Side-chain changes in a minibinder designed against an aminoglycoside adenylyltransferase

Target, an aminoglycoside adenylyltransferase from the Patescibacteria group (possibly a single domain): MTVNKYTRQLEDLALRIAKAAKESKKDYFIGGGLAIDFFYGQITRNHHDIDFHPILEDTVWWIEWFKSRGYKVTNRLDPKFPETWRVYNFEGEAIIDMWPLQQENGVLLINCEGKYVDAGRYWKETKLVDYKKVDIRIENPQRVLEQKTRHASQSQKYRRVDLHDFKLLGKEPK

Starting design, a 69-residue minibinder: SFETLVELFRRFQRNPGNLEFARELYRRLKRQLAEDEDDDDDDDEEAFRNIRLLRKMTDEVKLFLYSNQ

Structure prediction before any mutation:
């Protein structure tokens, strides 16, 4: 398979995010399918967006960072998760889902309907990987696979790309 | 059905004042997007492009509906 130009733009943007975060000493991690590819060491399939998790107190800083580079940033308008954003490229495509998380003693919290609840993710479980000579912090791949299992239980079907990710890591979907 | 949704979206853009039409369009876009994302074949360039367009259309109608609540 050939990795398309759109996915290469996501890869490049993720590398720039990682560099900006390191330079500015901002905590974050990349989740979703891109985290699995970064863990594996190469882009193995096409992706639709970057799942980006900055620390909640840095949200405005990141919004301004994206806007200063010409991206459009809007709130996702999700009543369940009100502190979430999308970032759009010049062509109007939603290239980032930005889901900031509040850190409290290593536990990550998310605003759910006005209350901060356990996001089911832990800072100490994230991994720092060396990808193309850039240090990228990623969500633990096992946690990413668990999210794909939860999606499949709700939809009663694994997505084709999720089955790819299980196979890539030598794991069996349930 | 994708071409139908694109035509309905064009109608929305020409006359966005019909809130009932916009709500129904949003519901259909969300449903189609979820179905297409579940069956996403990332090697199929047309299918990949259609998902991107569905995401864009869905977001645009959502923003309109939010602004007119």
């Amino acid at each position: 398979m050939t990795v398309n130009k759109y996915t290469r733009q996501l890869e490049d943007l993720a590398l720039r995010i990682a560099k900006a975060a390191k330079e500015s000493k901002k905590d974050y991690f990349i989740g979703g399918g891109l985290a699995i590819d970064f863990f594996y060491g190469q882009i193995t399939r096409n992706h639709h967006d970057i799942d980006f998790h900055p620390i909640l107190e840095d949200t405005v800083w990141w919004i301004e960072w994206f806007k200063s580079r010409g991206y459009k940033v809007t709130n996702r308008l999700d009543p369940k998760f009100p502190e979430t954003w999308r970032v759009y490229n010049f062509e109007g495509e939603a290239i980032i889902d930005m889901w900031p998380l509040q850190q409290e003693n290593g536990v990550l919290l998310i605003n759910c309907e006005g209350k901060y609840v356990d996001a089911g993710r832990y800072w100490k479980e994230t991994k720092l990987v060396d990808y193309k000579k850039v240090d990228i912090r990623i969500e633990n791949p096992q946690r990413v696979l668990e999210q794909k299992t939860r999606h499949a239980s709700q939809s009663q079907k694994y997505r084709r790309v999720d089955l790819h990710d299980f196979k890539l890591l030598g794991k069996e979907p349930k | 059905s994708f071409e139908t949704l694109v035509e309905l979206f064009r109608r929305f853009q020409r006359n966005p004042g019909n809130l009932e039409f916009a709500r129904e369009l949003y519901r259909r876009l969300k449903r189609q997007l979820a179905e297409d994302e579940d069956d996403d074949d990332d090697d199929d360039e047309e299918a990949f492009r259609n998902i991107r367009l569905l995401r864009k259309m869905t977001d645009e109608v959502k923003l309109f509906l939010y602004s007119n609540q």

The starting design met the target along two stretches. Acidic binder residues 38 to 43, spanning the end of helix 2 and the following loop, faced a largely basic region that included target K157 and R160. Binder helix 3 ran from target Y6 and the N46 to D49 loop, past E93, to R86, Y88 and L77. All structures and binding outcomes here were computed, and none was measured. Each variant was made from, and compared with, the best design so far, called the incumbent. Mutations always refer to the binder.

The first variant was D39E+D40N+F48Y. In the starting design, D39 formed a salt bridge with target K157, D40 hydrogen-bonded to target H48, and F48 in helix 3 lay against target Y6, N46, H47 and H48. The variant was far less likely to bind, by the model, and was dropped. It could not be placed reliably on the target, so its contacts are unknown. A lost charge at 40 or an added hydroxyl at 48 could have been responsible, but the mutations were not separated.

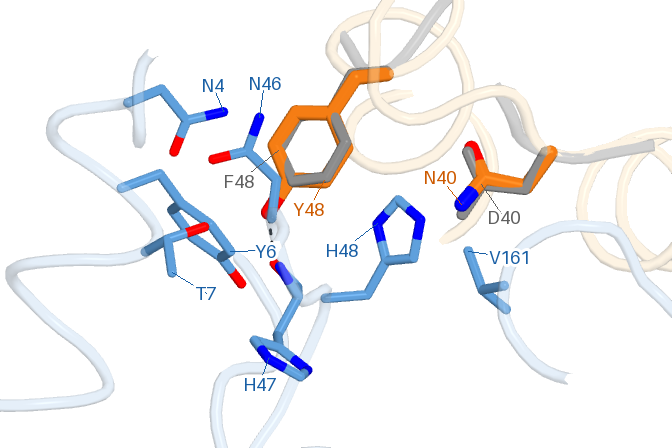
F48Y and D40N near target Y6, N46, H47, H48 and V161, with old side chains in gray, new ones in orange and target residues in blue. Each close-up shows one of several predicted models, with close polar atoms joined by dashes; the description keeps to bonds found in a majority of the models.

F48L+K56P changed helix 3 at the same phenylalanine and at K56, which hydrogen-bonded to the backbone of target E91 and touched G92. Predicted affinity fell sharply. L48 reached only target N46 and H48, while P56 rested on Y88 and G92 without the hydrogen bond. Leucine probably covered too little of the ring's site, and proline, lacking an amide hydrogen, may also have disrupted the helix.

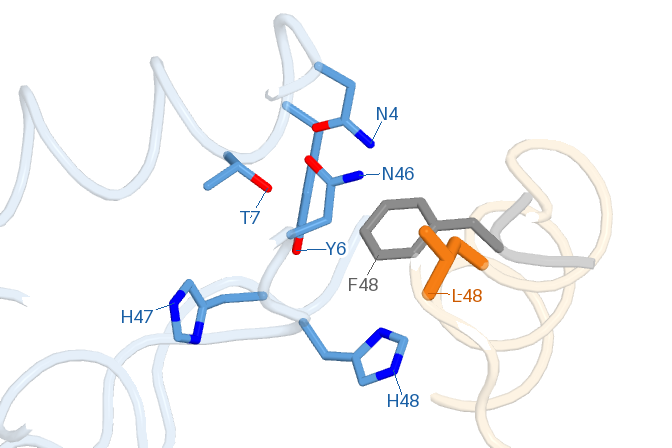
F48L beside target Y6, N46, H47 and H48.

L63Y replaced a helix 3 leucine that only grazed target L77. The modelled interface improved, and this variant became the incumbent. Y63 packed against target L77 and hydrogen-bonded to T74, Y88 and the backbone of N75, while the binder's acidic stretch gained contacts with target R160 and V161. Tyrosine seems to have suited this mixed surface by offering both a nonpolar ring and a hydroxyl that reached polar groups.

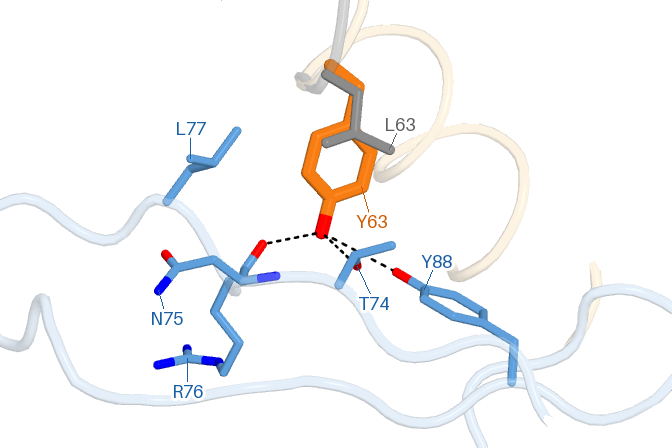
L63Y among target T74, N75, R76, L77 and Y88.

D38Q+Y63E altered that tyrosine along with D38 in helix 2, which hydrogen-bonded to target H151 and, backbone to backbone, to R160. Predicted affinity was about the same, and the incumbent stayed. Q38 bonded instead to target S155 and the K157 backbone, and E63 formed a salt bridge with target K72. These new polar contacts may have offset those given up.

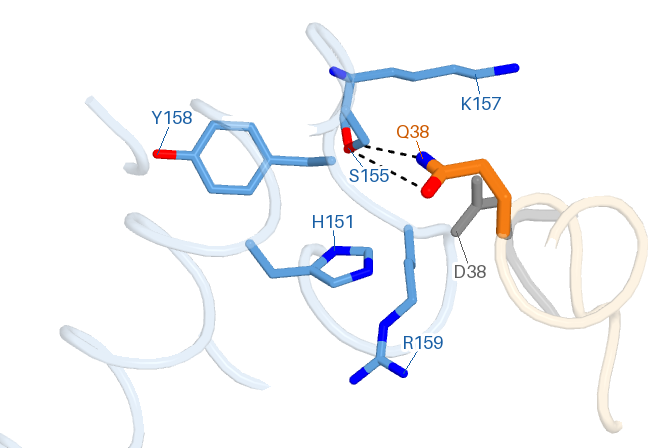
D38Q near target H151, S155, K157 and R159.

In D40E+K62F, the original loop residue D40 had contacted target H48, V161 and R160, and K62 in helix 3 had lain on target L77 while hydrogen-bonding to the R76 backbone. This variant was expected to be a stronger binder, and both mutations were carried forward. E40 kept the hydrogen bond to target H48 and also packed against it; F62 lost the backbone bond but remained on L77. The longer acid may have fitted the histidine better, and a phenyl ring is a natural partner for leucine, though neither can be credited alone.

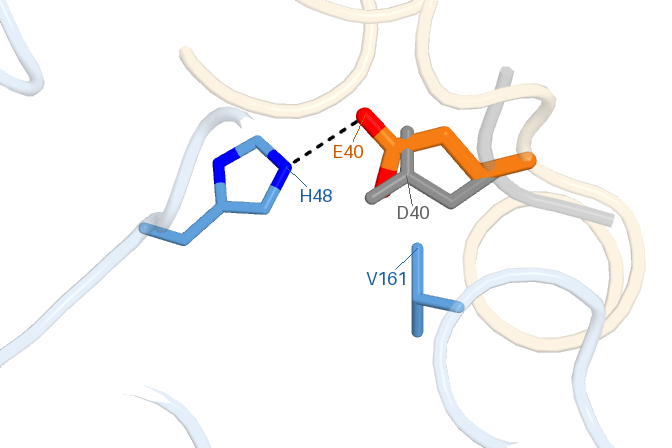
D40E with target H48 and V161.

F48Y+R52K was tested next. F48 now touched target N4 as well as Y6 and N46 to H48, and R52, a helical turn away, packed on target Y6 and paired with E93. The modelled interface deteriorated greatly. K52 preserved both of the arginine's contacts, whereas Y48 gained a hydrogen bond to the target H47 backbone but lost Y6. This suggests that the hydroxyl shifted the ring unfavorably, although a cost from the lysine cannot be excluded.

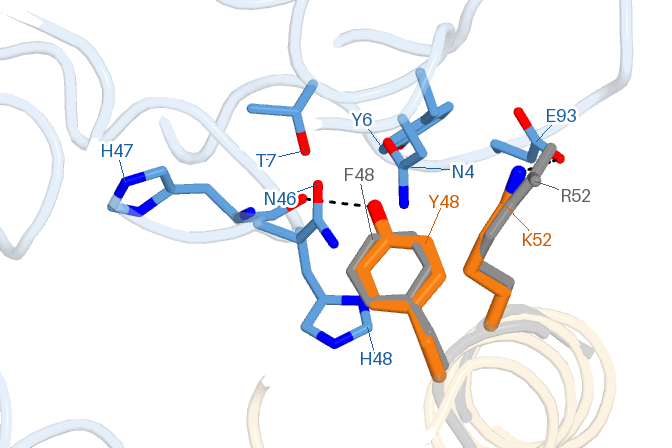
F48Y and R52K with target N4, Y6, N46, H47, H48 and E93.

F48P+F62L+Y66F changed the aromatic residues at both ends of the helix 3 interface: F48 in its site beside target Y6, and F62 and Y66 on target L77. The model rated this variant much less likely to bind and found no dependable pose. Proline in place of the broadly contacting ring is a plausible cause, but the other mutations may have contributed.

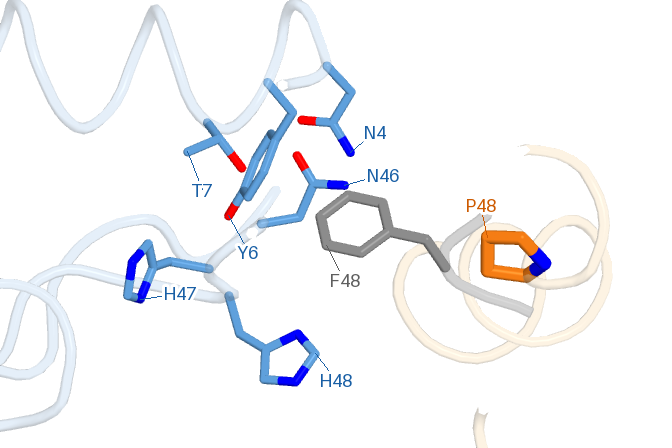
F48P near target N4, Y6, N46, H47 and H48.

E40H+F62Y exchanged the glutamate that bonded to and packed on target H48, and the phenylalanine that lay on target L77. A weaker binder was expected from the result. H40 made only glancing contact with target H48, R160 and V161, while Y62 stayed on L77 and added a hydrogen bond to its backbone. The visible loss was at position 40, which points to the histidine without proving it responsible.

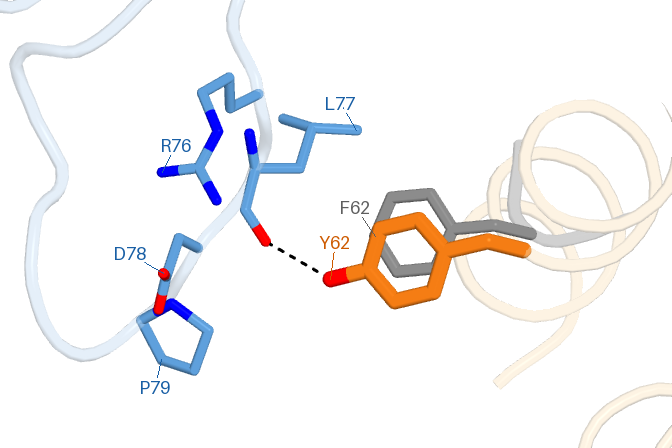
F62Y beside target R76, L77, D78 and P79.

T4E+D42V combined a change in helix 1, where T4 had no consistent target contact, with one in the loop, where D42 touched target M1 and R45. Predicted affinity rose, and the variant replaced the incumbent. E4 likewise stayed clear of the target, but V42 packed against target R45, V161 and H164. A small branched hydrocarbon probably suited this patch better than a carboxylate, which is costly to shield from water. An indirect effect of E4 remains possible.

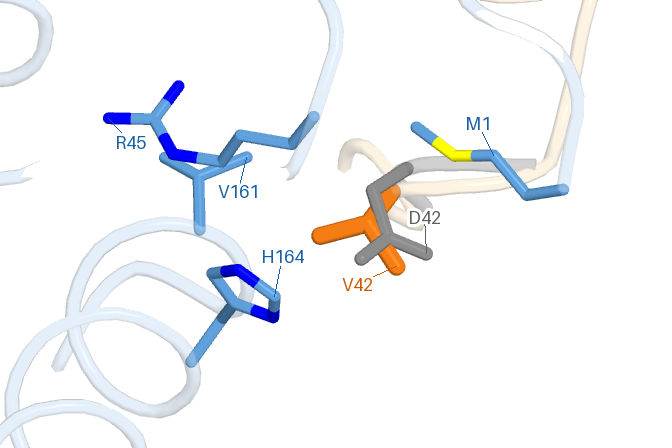
D42V among target M1, R45, V161 and H164.

D59N removed the charge from a helix 3 aspartate that formed a salt bridge with target R86 and a hydrogen bond with Y88. The modelled interface was neither clearly better nor worse, and D59 was retained. N59 only brushed target R86, Y88 and A94. The aspartate's bonds apparently added little overall, perhaps because water competes well for such groups.

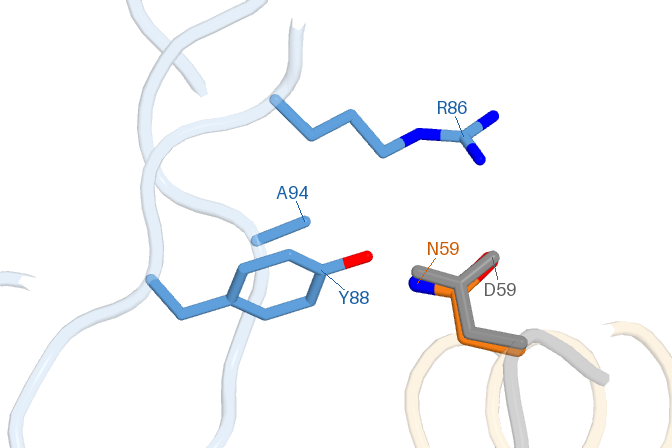
D59N with target R86, Y88 and A94.

D41E+R55G+F62I touched three parts of the interface. D41 paired with target R160, and F62 lay on target L77. Between them, R55 in helix 3 packed on target H48, formed a salt bridge with D49 and bonded to the A94 backbone. The chance of binding, by the model, dropped steeply, and no trustworthy pose emerged. Glycine can make none of the arginine's side-chain contacts and destabilizes helices, so R55G is a likely contributor, though it was not isolated.

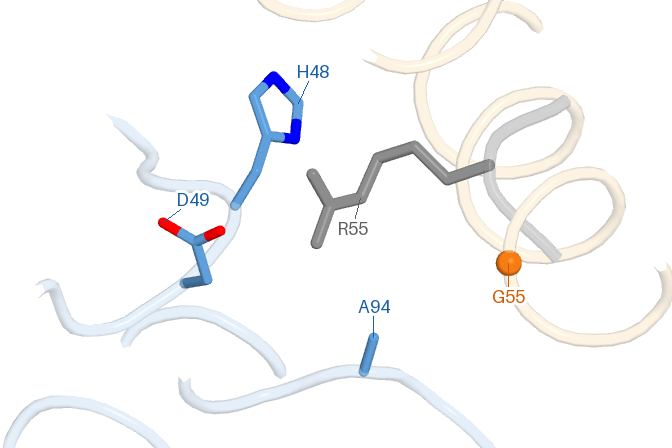
R55G near target H48, D49 and A94.

D39Y put an aromatic residue in place of the helix 2 aspartate that paired with target K157. Predicted affinity hardly moved, and the incumbent was kept. Y39 packed against the lysine, and neighboring binder D38 took over the salt bridge. The acidic stretch thus appeared able to cover for the loss of one charge.

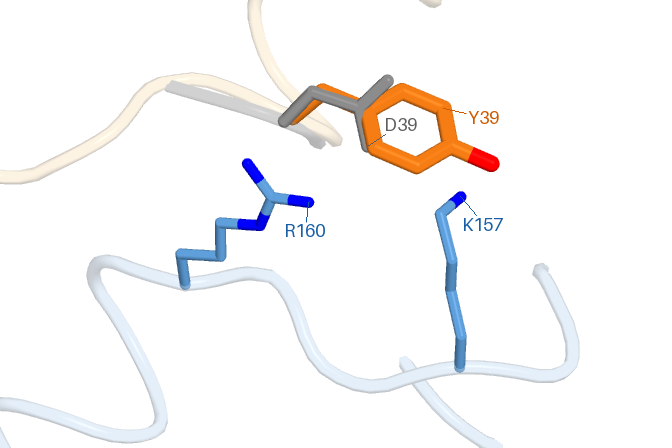
D39Y beside target K157 and R160.

E37Q neutralized a helix 2 glutamate that scarcely reached target R159. The variant was expected to bind about as well as the incumbent and was not adopted. Q37 was equally peripheral. Nearby binder residues gained contacts with target N46 and lost others with H151, R159 and H164, with no evident net effect.

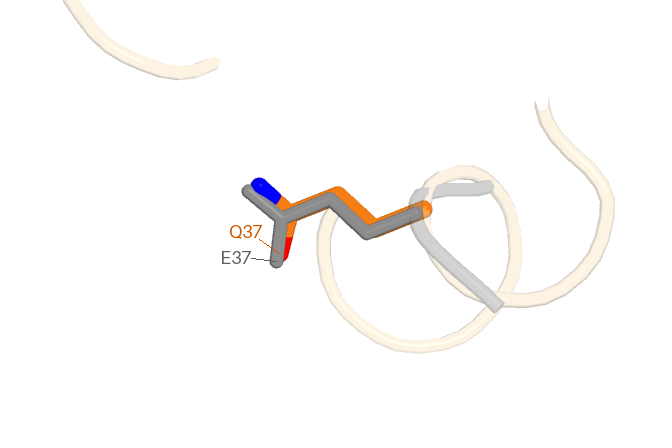
E37Q, with no target residue close enough to be drawn.

F62D by itself replaced the ring resting on target L77 with a short acid. The modelled interface deteriorated. D62 left L77 and only approached target R86, and binder Y63 lost its packing on target T74 and its bond to the N75 backbone. Position 62 therefore seemed to help both by covering the leucine and by supporting its neighbor.

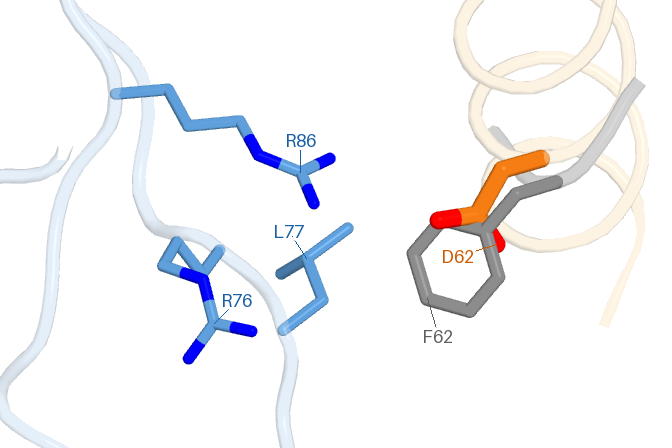
F62D with target R76, L77 and R86.

E40D+Y66N shortened the glutamate on target H48 and replaced the helix 3 tyrosine on target L77. Predicted affinity fell. D40 kept the hydrogen bond to H48 without the packing, and the smaller, more polar N66 still touched L77. The binder loop also shifted, with D41 losing its salt bridge to target R160. The result fits a preference for glutamate at 40, but poorer cover of the leucine could also explain it.

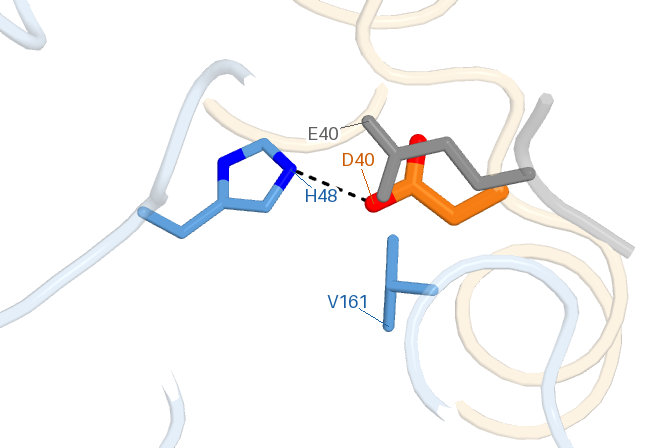
E40D beside target H48 and V161.

D39E, this time alone, lengthened the acid paired with target K157. The variant was about as likely to bind, by the model, and D39 stayed. E39 made the same salt bridge, presumably because a flexible lysine can accommodate either length. In hindsight, this makes D40N or F48Y the likelier cause of the first variant's outcome, although the background differed.

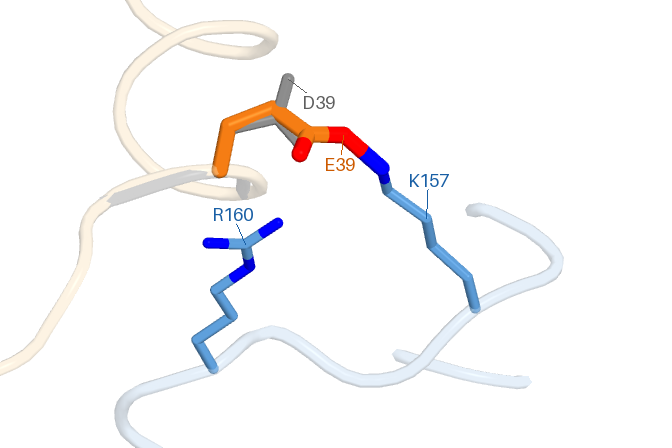
D39E with target K157 and R160.

D38T+D41E+D43G reworked the acidic stretch. D38 had hydrogen-bonded to target H151 and packed on R159, D41 had packed on and paired with target R160, and D43 had touched target M1. The modelled interface improved, and all three mutations entered the incumbent. T38 packed on target K157 and R159 and made a backbone-to-backbone hydrogen bond with R160. E41 kept the aspartate's contacts, and G43 had little contact with M1. Closer packing at 38, less crowding of negative charge or a more flexible loop could each have helped.

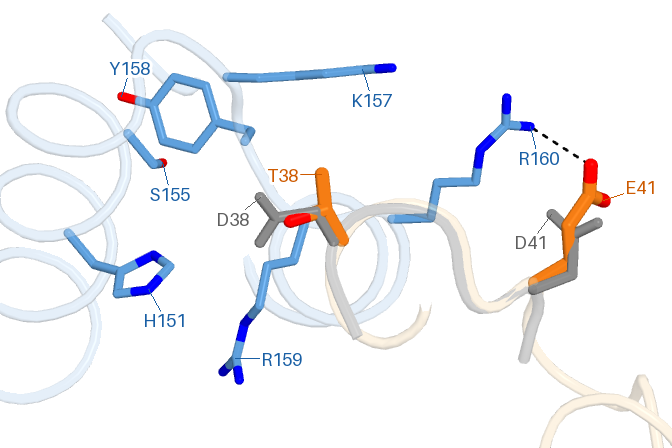
D38T and D41E among target H151, K157, R159 and R160.

D39R+Y66D reversed the charge facing target K157 and put an acid in place of the tyrosine on target L77. This variant was expected to be a far weaker binder and was discarded. The model could not settle on a pose. Arginine may have been repelled by the basic patch, and aspartate is a poor partner for leucine, but their shares are unknown.

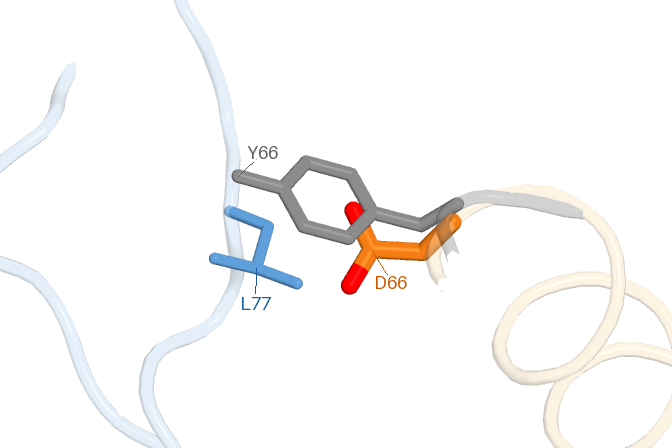
Y66D near target L77, with the variant laid onto the earlier design's pose.

The best design overall carried T4E+D38T+D40E+D41E+D42V+D43G+K62F+L63Y. It was expected to be a far stronger binder than the starting design, and its interface was predicted with confidence.

Final design: SFEELVELFRRFQRNPGNLEFARELYRRLKRQLAEDETDEEVGDEEAFRNIRLLRKMTDEVFYFLYSNQ

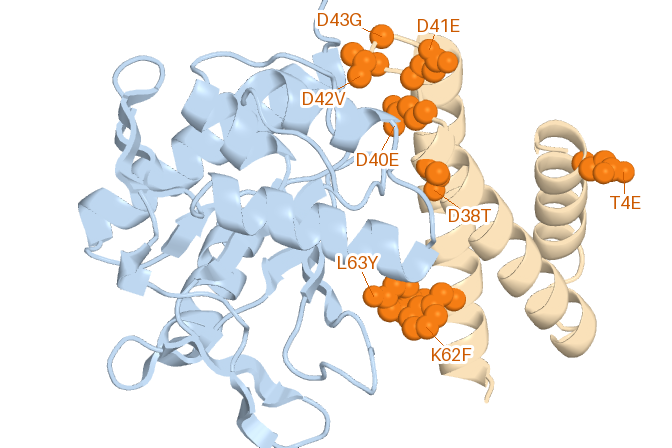
The whole final complex, with the target in pale blue, the binder in pale orange and side chains that differ from the start as orange spheres.

The predictions favor a binder whose helix 3 holds large rings at both ends of the interface. At one end they favor phenylalanine at 48, against target Y6 and N46 to H48. Every variant with tyrosine, leucine or proline there fell far behind, although each carried other mutations. At the other end they favor F62, Y63 and Y66 around target L77. The evidence is most direct for L63Y and F62D, each tested alone, while glutamate at 63 was tolerated alongside D38Q. Between these ends, the favored design kept arginines at 52 and 55, facing target E93 and D49, and K56 at the target E91 backbone. The charge at 59 appeared dispensable.

In the loop, the predictions favor glutamate at 40 for target H48, an acid at 41 for target R160, and a small nonpolar residue at 42 for target V161 and H164. Threonine at 38 and glycine at 43 were favored as part of a combination. Position 37 accepted glutamine, and 39 accepted either acid or tyrosine. The predictions argue against an acid at 62 and, less directly, against small polar residues at 66, a positive charge at 39 facing target K157, and proline or glycine within the binding face of helix 3.